# A minibinder against a polyketide cyclase, side chain by side chain

We began with a 92-residue minibinder set against a polyketide cyclase.

The target sequence: MPRFAHTLSVSAPPSAIFAIVDDVSQTPTWLSRCTGIDKLDPGTNDVGTRLRYHYADGRRTGVMDGQIVAREPDRHFAMKFTDRMMDVTVDFVAASDGVGTTLTHTIDIATKGFGRAFGPVIKRQLPKQTLDAMTSLKRLAEQRTSA

The starting design: MPFNMSKEEFRQEMADRSVRRFYEEGKSPEEVKEVLEELLREQGIDVEKHSPFFEEFNQLLENGEIESPEEIAEVVKNLLDLIIEEEEKAAQ

This is the structural model for those sequences.
């Protein structure tokens, strides 16, 4: 089952990073395949808040249902998404360091049903997509902090 | 068993056909899918039962998400393995 974790240093405080990741309406600005995330429950982003993730990938579009599964302000944010082919866990953990923030992003994909046929493609693509997303998130957080 | 050749021989034939049609002959993803479906029909498989596999396969090819002959071969073999599992369960 494909799993990828990446850690990098961000020249911004944890609060700047989580102002972006905790607000799911901003996700399309840094995650290229994401076209939107809808909150299906009103109110705050508590654990269990239901989500609908929309993606586009070339001509392929799709929807995954999910929920927030972890939230610690400025430290930890995680979501889980599912469709008929896979279960995806998305996790962000941050800690202040001597120059800003050490940010770890983990994606875990469990394939199921006919999704199991596509494991090799997922395994190759996951690191590239994760690194691209984190590079964009780092740039955005640093840009907003320096402004 | 729905196959009139060894499972491994057929598995390899589907993979080889996919690689040849797509990379060597430049056929469209739809044309590659049609050849695979035809091979399955020749083995007595109800292809329509498995259409979601082939729809996703077609989309991955169209989007360039399968980047090498080795990947197309592996995906095709995995799809066939899943189809055989379903057919064997239905025959019990």
């Amino acid at each position: 089952m494909p799993r990828f974790a990446h850690t990098l240093s961000v020249s911004a405080p944890p609060s700047a990073i989580f102002a972006i990741v905790d607000d799911v309406s901003q996700t399309p600005t840094w995650l290229s395949r994401c076209t939107g995330i809808d909150k299906l429950d009103p109110g705050t982003n508590d654990v269990g808040t239901r989500l609908r993730y929309h993606y586009a990938d070339g001509r392929r579009t799709g929807v995954m249902d999910g929920q927030i599964v972890a939230r610690e302000p400025d430290r930890h944010f995680a979501m889980k998404f599912t469709d008929r082919m896979m279960d995806v866990t998305v996790d962000f953990v941050a800690a202040s360091d001597g120059v800003g923030t050490t940010l770890t992003h983990t994606i875990d994909i469990a394939t199921k049903g006919f999704g199991r046929a596509f494991g090799p493609v997922i395994k190759r693509q996951l690191p590239k997509q994760t690194l691209d997303a984190m590079t964009s998130l780092k740039r955005l957080a640093e840009q907003r902090t320096s402004a | 068993m729905p196959f009139n050749m060894s499972k491994e021989e057929f598995r390899q034939e589907m993979a080889d056909r996919s690689v040849r049609r797509f990379y060597e002959e430049g056929k469209s993803p739809e044309e590659v899918k049609e050849v695979l479906e035809e091979l399955l029909r020749e083995q007595g498989i109800d292809v329509e039962k498995h259409s979601p596999f082939f729809e996703e396969f077609n989309q991955l090819l169209e989007n360039g998400e399968i980047e090498s002959p080795e990947e197309i071969a592996e995906v095709v073999k995995n799809l066939l393995d899943l189809i055989i599992e379903e057919e064997e369960k239905a025959a019990q």

Every structure here was predicted, and every verdict on binding was computed from those models rather than measured.

The binder presented its third and fourth helices and the loop between them. The helices lay across a nonpolar patch formed by the target's F114, A117 and F118. Around it, binder glutamates met the target's positively charged R33, R59, R60, R116, R124 and K128.

We compared each candidate with its parent, the best design up to that point. Mutations were always in the binder.

## The helices and their connecting loop

The first candidate combined E to W at position 56, in helix 3, with L to M at position 82, in helix 4. Its predicted engagement with the target faded sharply. E56 had formed a salt bridge with target R60, and both original residues had touched target F114. The candidate could not be placed reliably on the target, and neither mutation could be blamed alone.

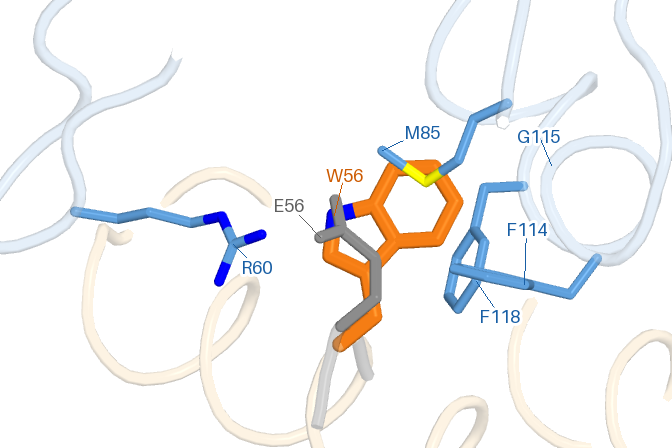
E to W at position 56 near target R60, M85, F114 and F118, with the old side chain gray, the new one orange and target residues blue. These views use one predicted model apiece and draw its polar contacts as dashes; only those that persist from model to model count as bonds in the text.

With E to K at position 65, in the loop, predicted affinity stayed about where it was. Glutamate had paired with target R33 and R60 while sitting near the like-charged D57. Lysine paired with that aspartate but sat near target R33, so the gains and losses may have cancelled. We kept the parent.

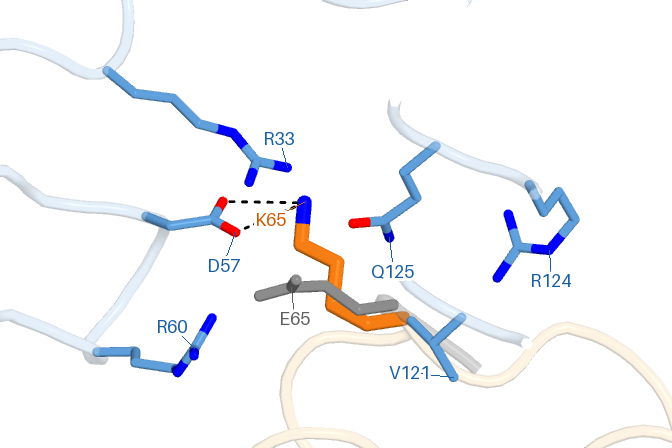
E to K at position 65, among target R33, D57, R60 and R124.

E to L at position 67, also in the loop, was worth a look because it impaired modelled binding. Leucine touched target V121 but gave up salt bridges to target R124 and K128, and binder E65 lost its hydrogen bonds. A greasy contact was apparently poor compensation for that polar network.

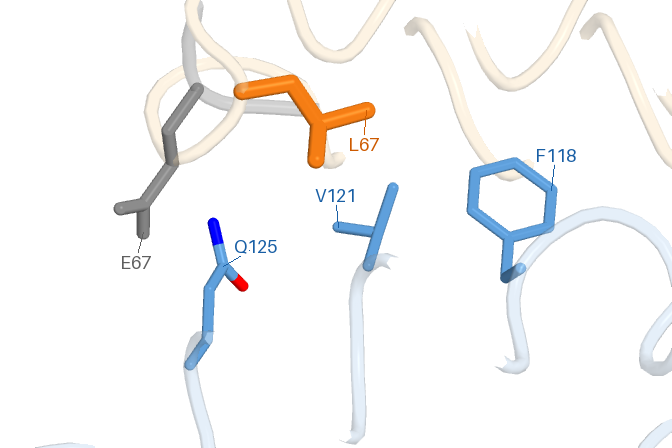
E to L at position 67 near target F118, V121 and Q125, with the old binder laid onto the new pose.

The candidate with L to W at position 60, in helix 3, gained predicted affinity. Leucine had rested on target F118, and the larger tryptophan also reached target V121 and I122, plausibly burying more nonpolar surface. Although binder E65 lost its pairing with target R33, this became the parent.

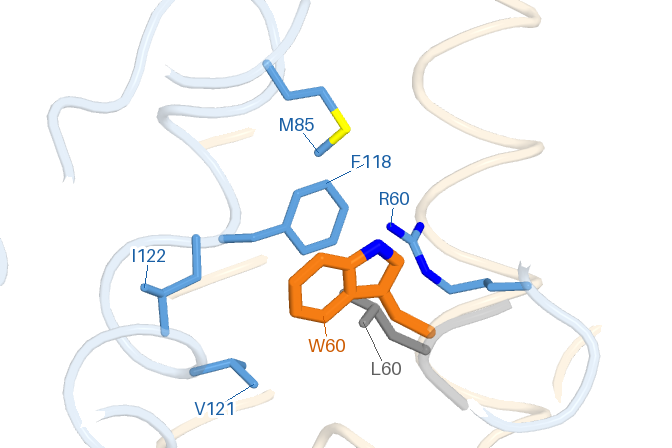
L to W at position 60, beside target F118, V121 and I122.

## Around the target's R124

After E to T at position 67, computed engagement remained steady. The salt bridge to target R124 became a hydrogen bond, and threonine still lay against that arginine. A neutral polar partner seemed sufficient, though the parent kept its glutamate.

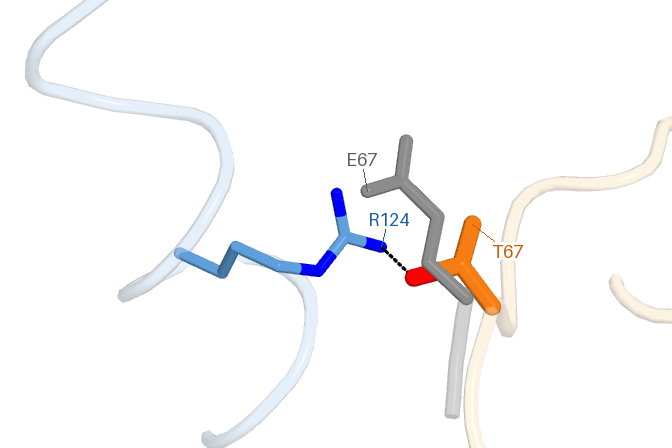
E to T at position 67, beside target R124.

With E to T at position 71, in helix 4, predicted affinity fell. Here too a salt bridge to target R124 became a hydrogen bond, and threonine added contacts with target P120 and V121. But the binder's loop contacts shifted: E67 no longer lay against target R124, and E65 lost bonds to target R60 and R124 while gaining one to Q125. E71 may have helped organize this whole edge.

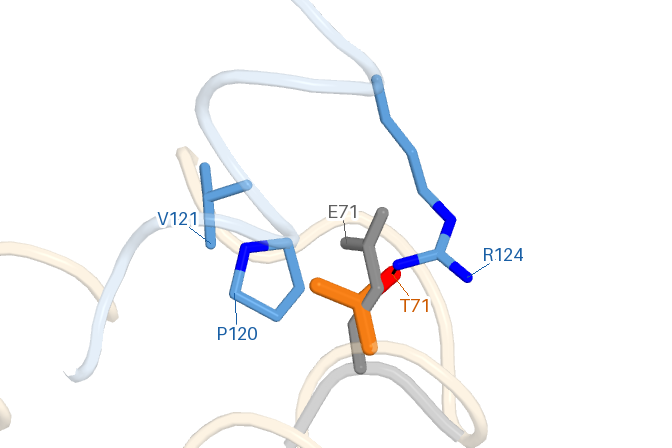
E to T at position 71, near target P120, V121 and R124.

## The nonpolar patch and its charged rim

Q to F at position 59, in helix 3, deserved a look because it improved modelled binding. Glutamine had only grazed target R60, whereas the ring lay against target D57 and R60. Even charged side chains offer carbon surface, and covering it apparently outweighed the loss of binder N63's hydrogen bonds to the target backbone. Binder E65 also switched from target R60 to R33. We carried F59 forward alongside W60.

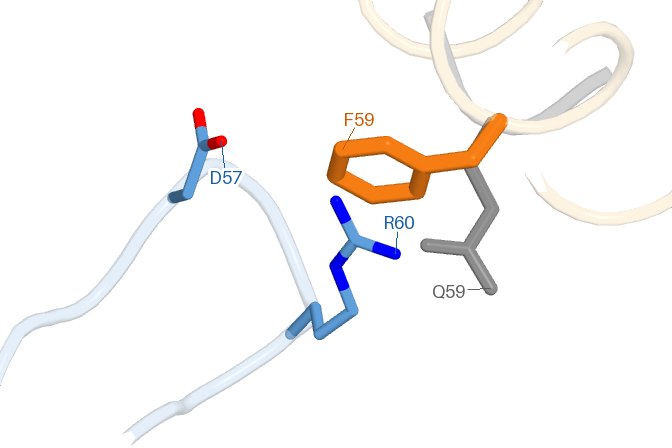
Q to F at position 59, beside target D57 and R60.

The candidate pairing F to Y at position 53, in helix 3, with L to I at position 79, in helix 4, roughly kept its predicted affinity. Tyrosine retained the contact with target F114 and added A117, while isoleucine, like leucine, hardly reached the target. Binder F57 also met target F118, but the added contacts brought no clear benefit, and the parent stood.

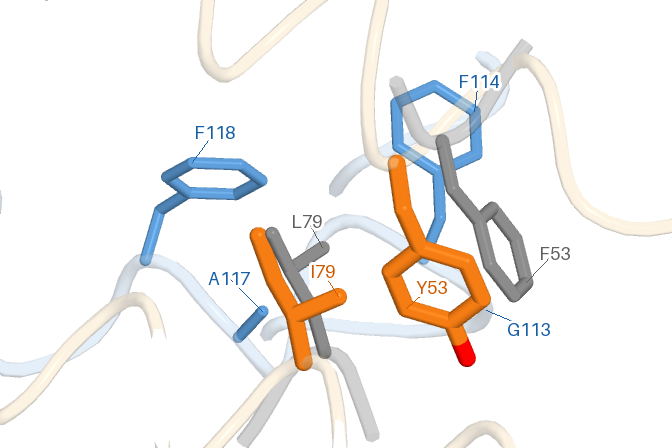
F to Y at position 53 and L to I at position 79, near target F114, A117 and F118.

After E to R at position 67, predicted engagement faded. Arginine still touched target R124, but a salt bridge had given way to neighboring positive charges. Repulsion would explain why this hurt where neutral threonine had not.

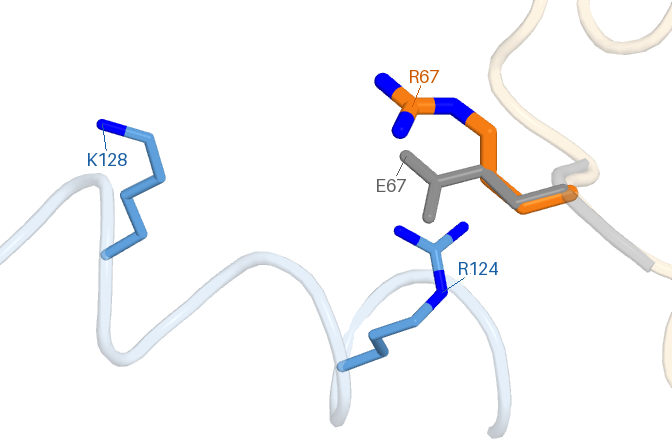
E to R at position 67, near target R124 and K128.

With E to V at position 56, computed affinity fell steeply. Valine preserved the contacts with target M85, F114 and F118, but lost the salt bridges this parent made to target R60 and R84. That pointed to the charge as the important feature, consistent with the earlier candidate carrying tryptophan here.

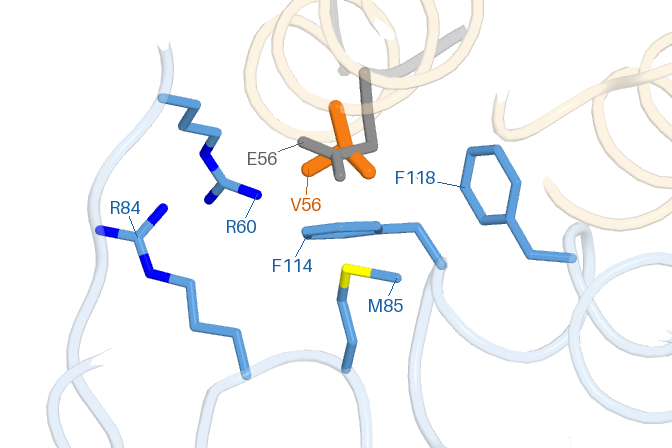
E to V at position 56, among target R60, R84, M85, F114 and F118.

F to Y at position 53, now on its own, did little to move predicted binding. Either ring rested on target F114, and the added hydroxyl found no bonding partner on the target. The parent stayed.

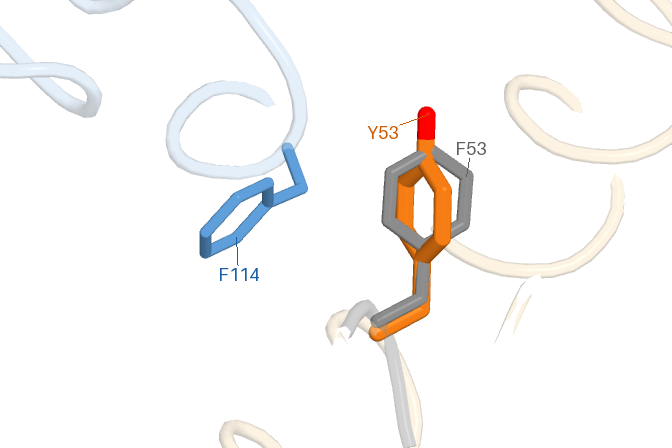
F to Y at position 53, beside target F114.

The candidate with E to V at position 65 lost a great deal of predicted affinity. Its backbone still bonded to target R124, but the salt bridge to target R33 and the hydrogen bond to target Q125 disappeared. Lysine had lost those too, in an earlier parent, without evident harm. So this charged neighborhood may have needed a long, polar side chain more than a negative one.

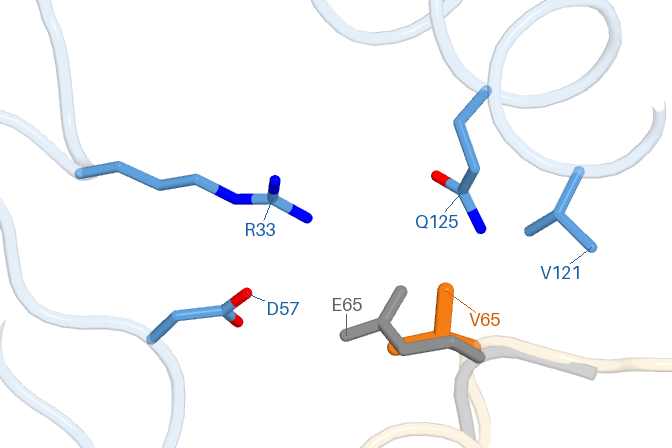
E to V at position 65, among target R33, D57, V121 and Q125.

## Along helix 3 and into the loop

After P to Q at position 52, modelled engagement held steady. Both residues touched target F114, suggesting that this contact did not depend on proline's ring. We kept the proline.

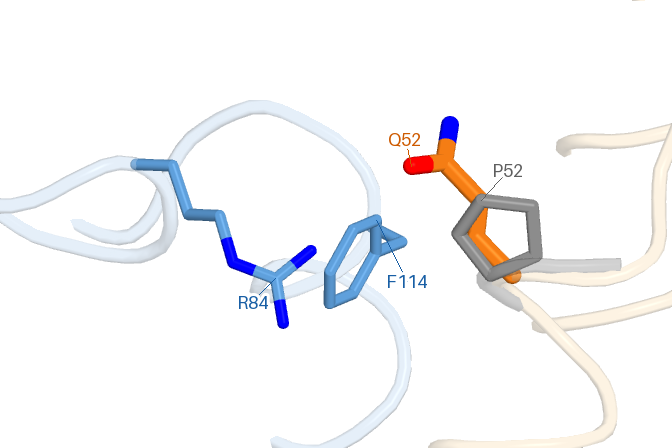
P to Q at position 52, near target R84 and F114.

With N to H at position 63 and E to S at position 65, expected affinity dropped. Histidine touched target G58 in place of asparagine's hydrogen bond to target D57, and binder F59 also lost touch with that aspartate. Serine kept only the backbone bond to target R124. This fitted a need for length at position 65, but the two effects could not be separated.

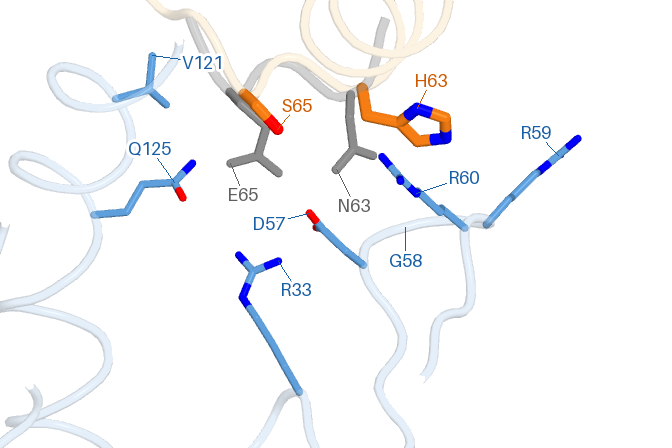
N to H at position 63 and E to S at position 65, near target R33, D57, G58 and Q125.

F to Y at position 53 together with W to L at position 60 merited a look because it improved predicted binding. Leucine kept target F118 but gave up tryptophan's contacts with target M85, V121 and I122. Meanwhile tyrosine reached target A117 as well as F114, and binder F57 met target F118. This became the parent.

Tyrosine alone had changed little, so the return to leucine seemed to matter in this setting. Yet tryptophan had helped before F59 arrived. Perhaps the best size at position 60 depended on its neighbors, though the contacts did not settle that.

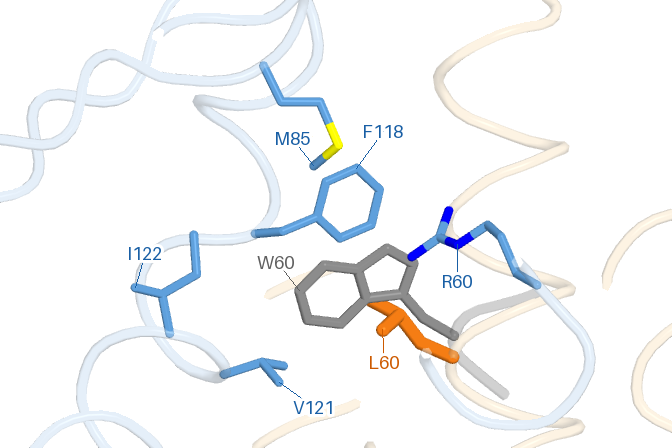
W to L at position 60, among target M85, F118, V121 and I122.

The candidate with L to F at position 60 lost predicted affinity. Phenylalanine kept the contact with target F118 and added V121, so the contacts alone did not explain the decline. Leucine stayed.

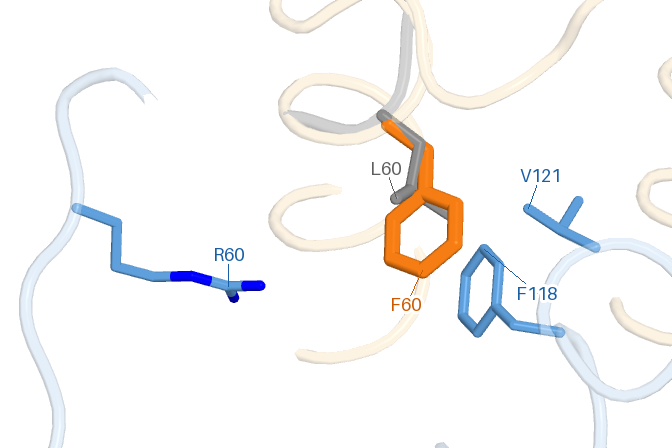
L to F at position 60, near target R60, F118 and V121.

## The interface as a whole

The best design overall carried F to Y at position 53 and Q to F at position 59, with the original leucine back at position 60. Its interface was modelled with confidence, and its predicted binding was far better than that of the starting design.

Its sequence: MPFNMSKEEFRQEMADRSVRRFYEEGKSPEEVKEVLEELLREQGIDVEKHSPYFEEFNFLLENGEIESPEEIAEVVKNLLDLIIEEEEKAAQ

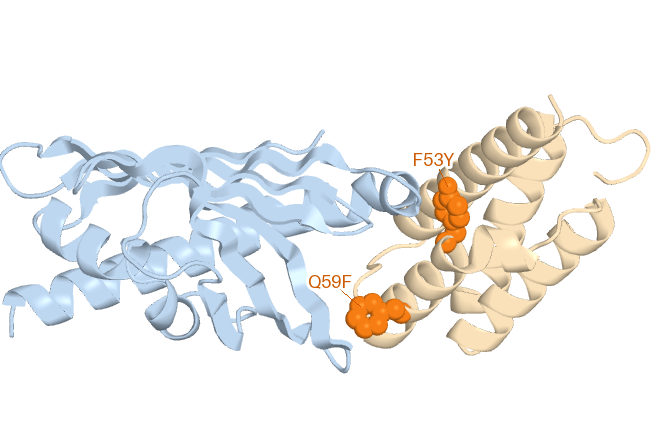
The final complex, with the target pale blue, the binder pale orange and the side chains that differ from the start as orange spheres.

So what did this target want? At the center, the predictions favored aromatic and nonpolar side chains, with binder Y53, F57, L60, V75 and L82 covering target F114, A117 and F118. They also favored a ring at position 59, against target D57 and R60. With Y53 and F59 present, leucine suited position 60 better than a larger aromatic residue.

At the rim, they favored glutamate at position 56, facing target R60, and at position 71, facing target R124. Position 67 accepted glutamate or threonine, and position 65 a long, charged side chain. The choices to avoid were valine at 56 or 65, leucine or arginine at 67, and threonine at 71.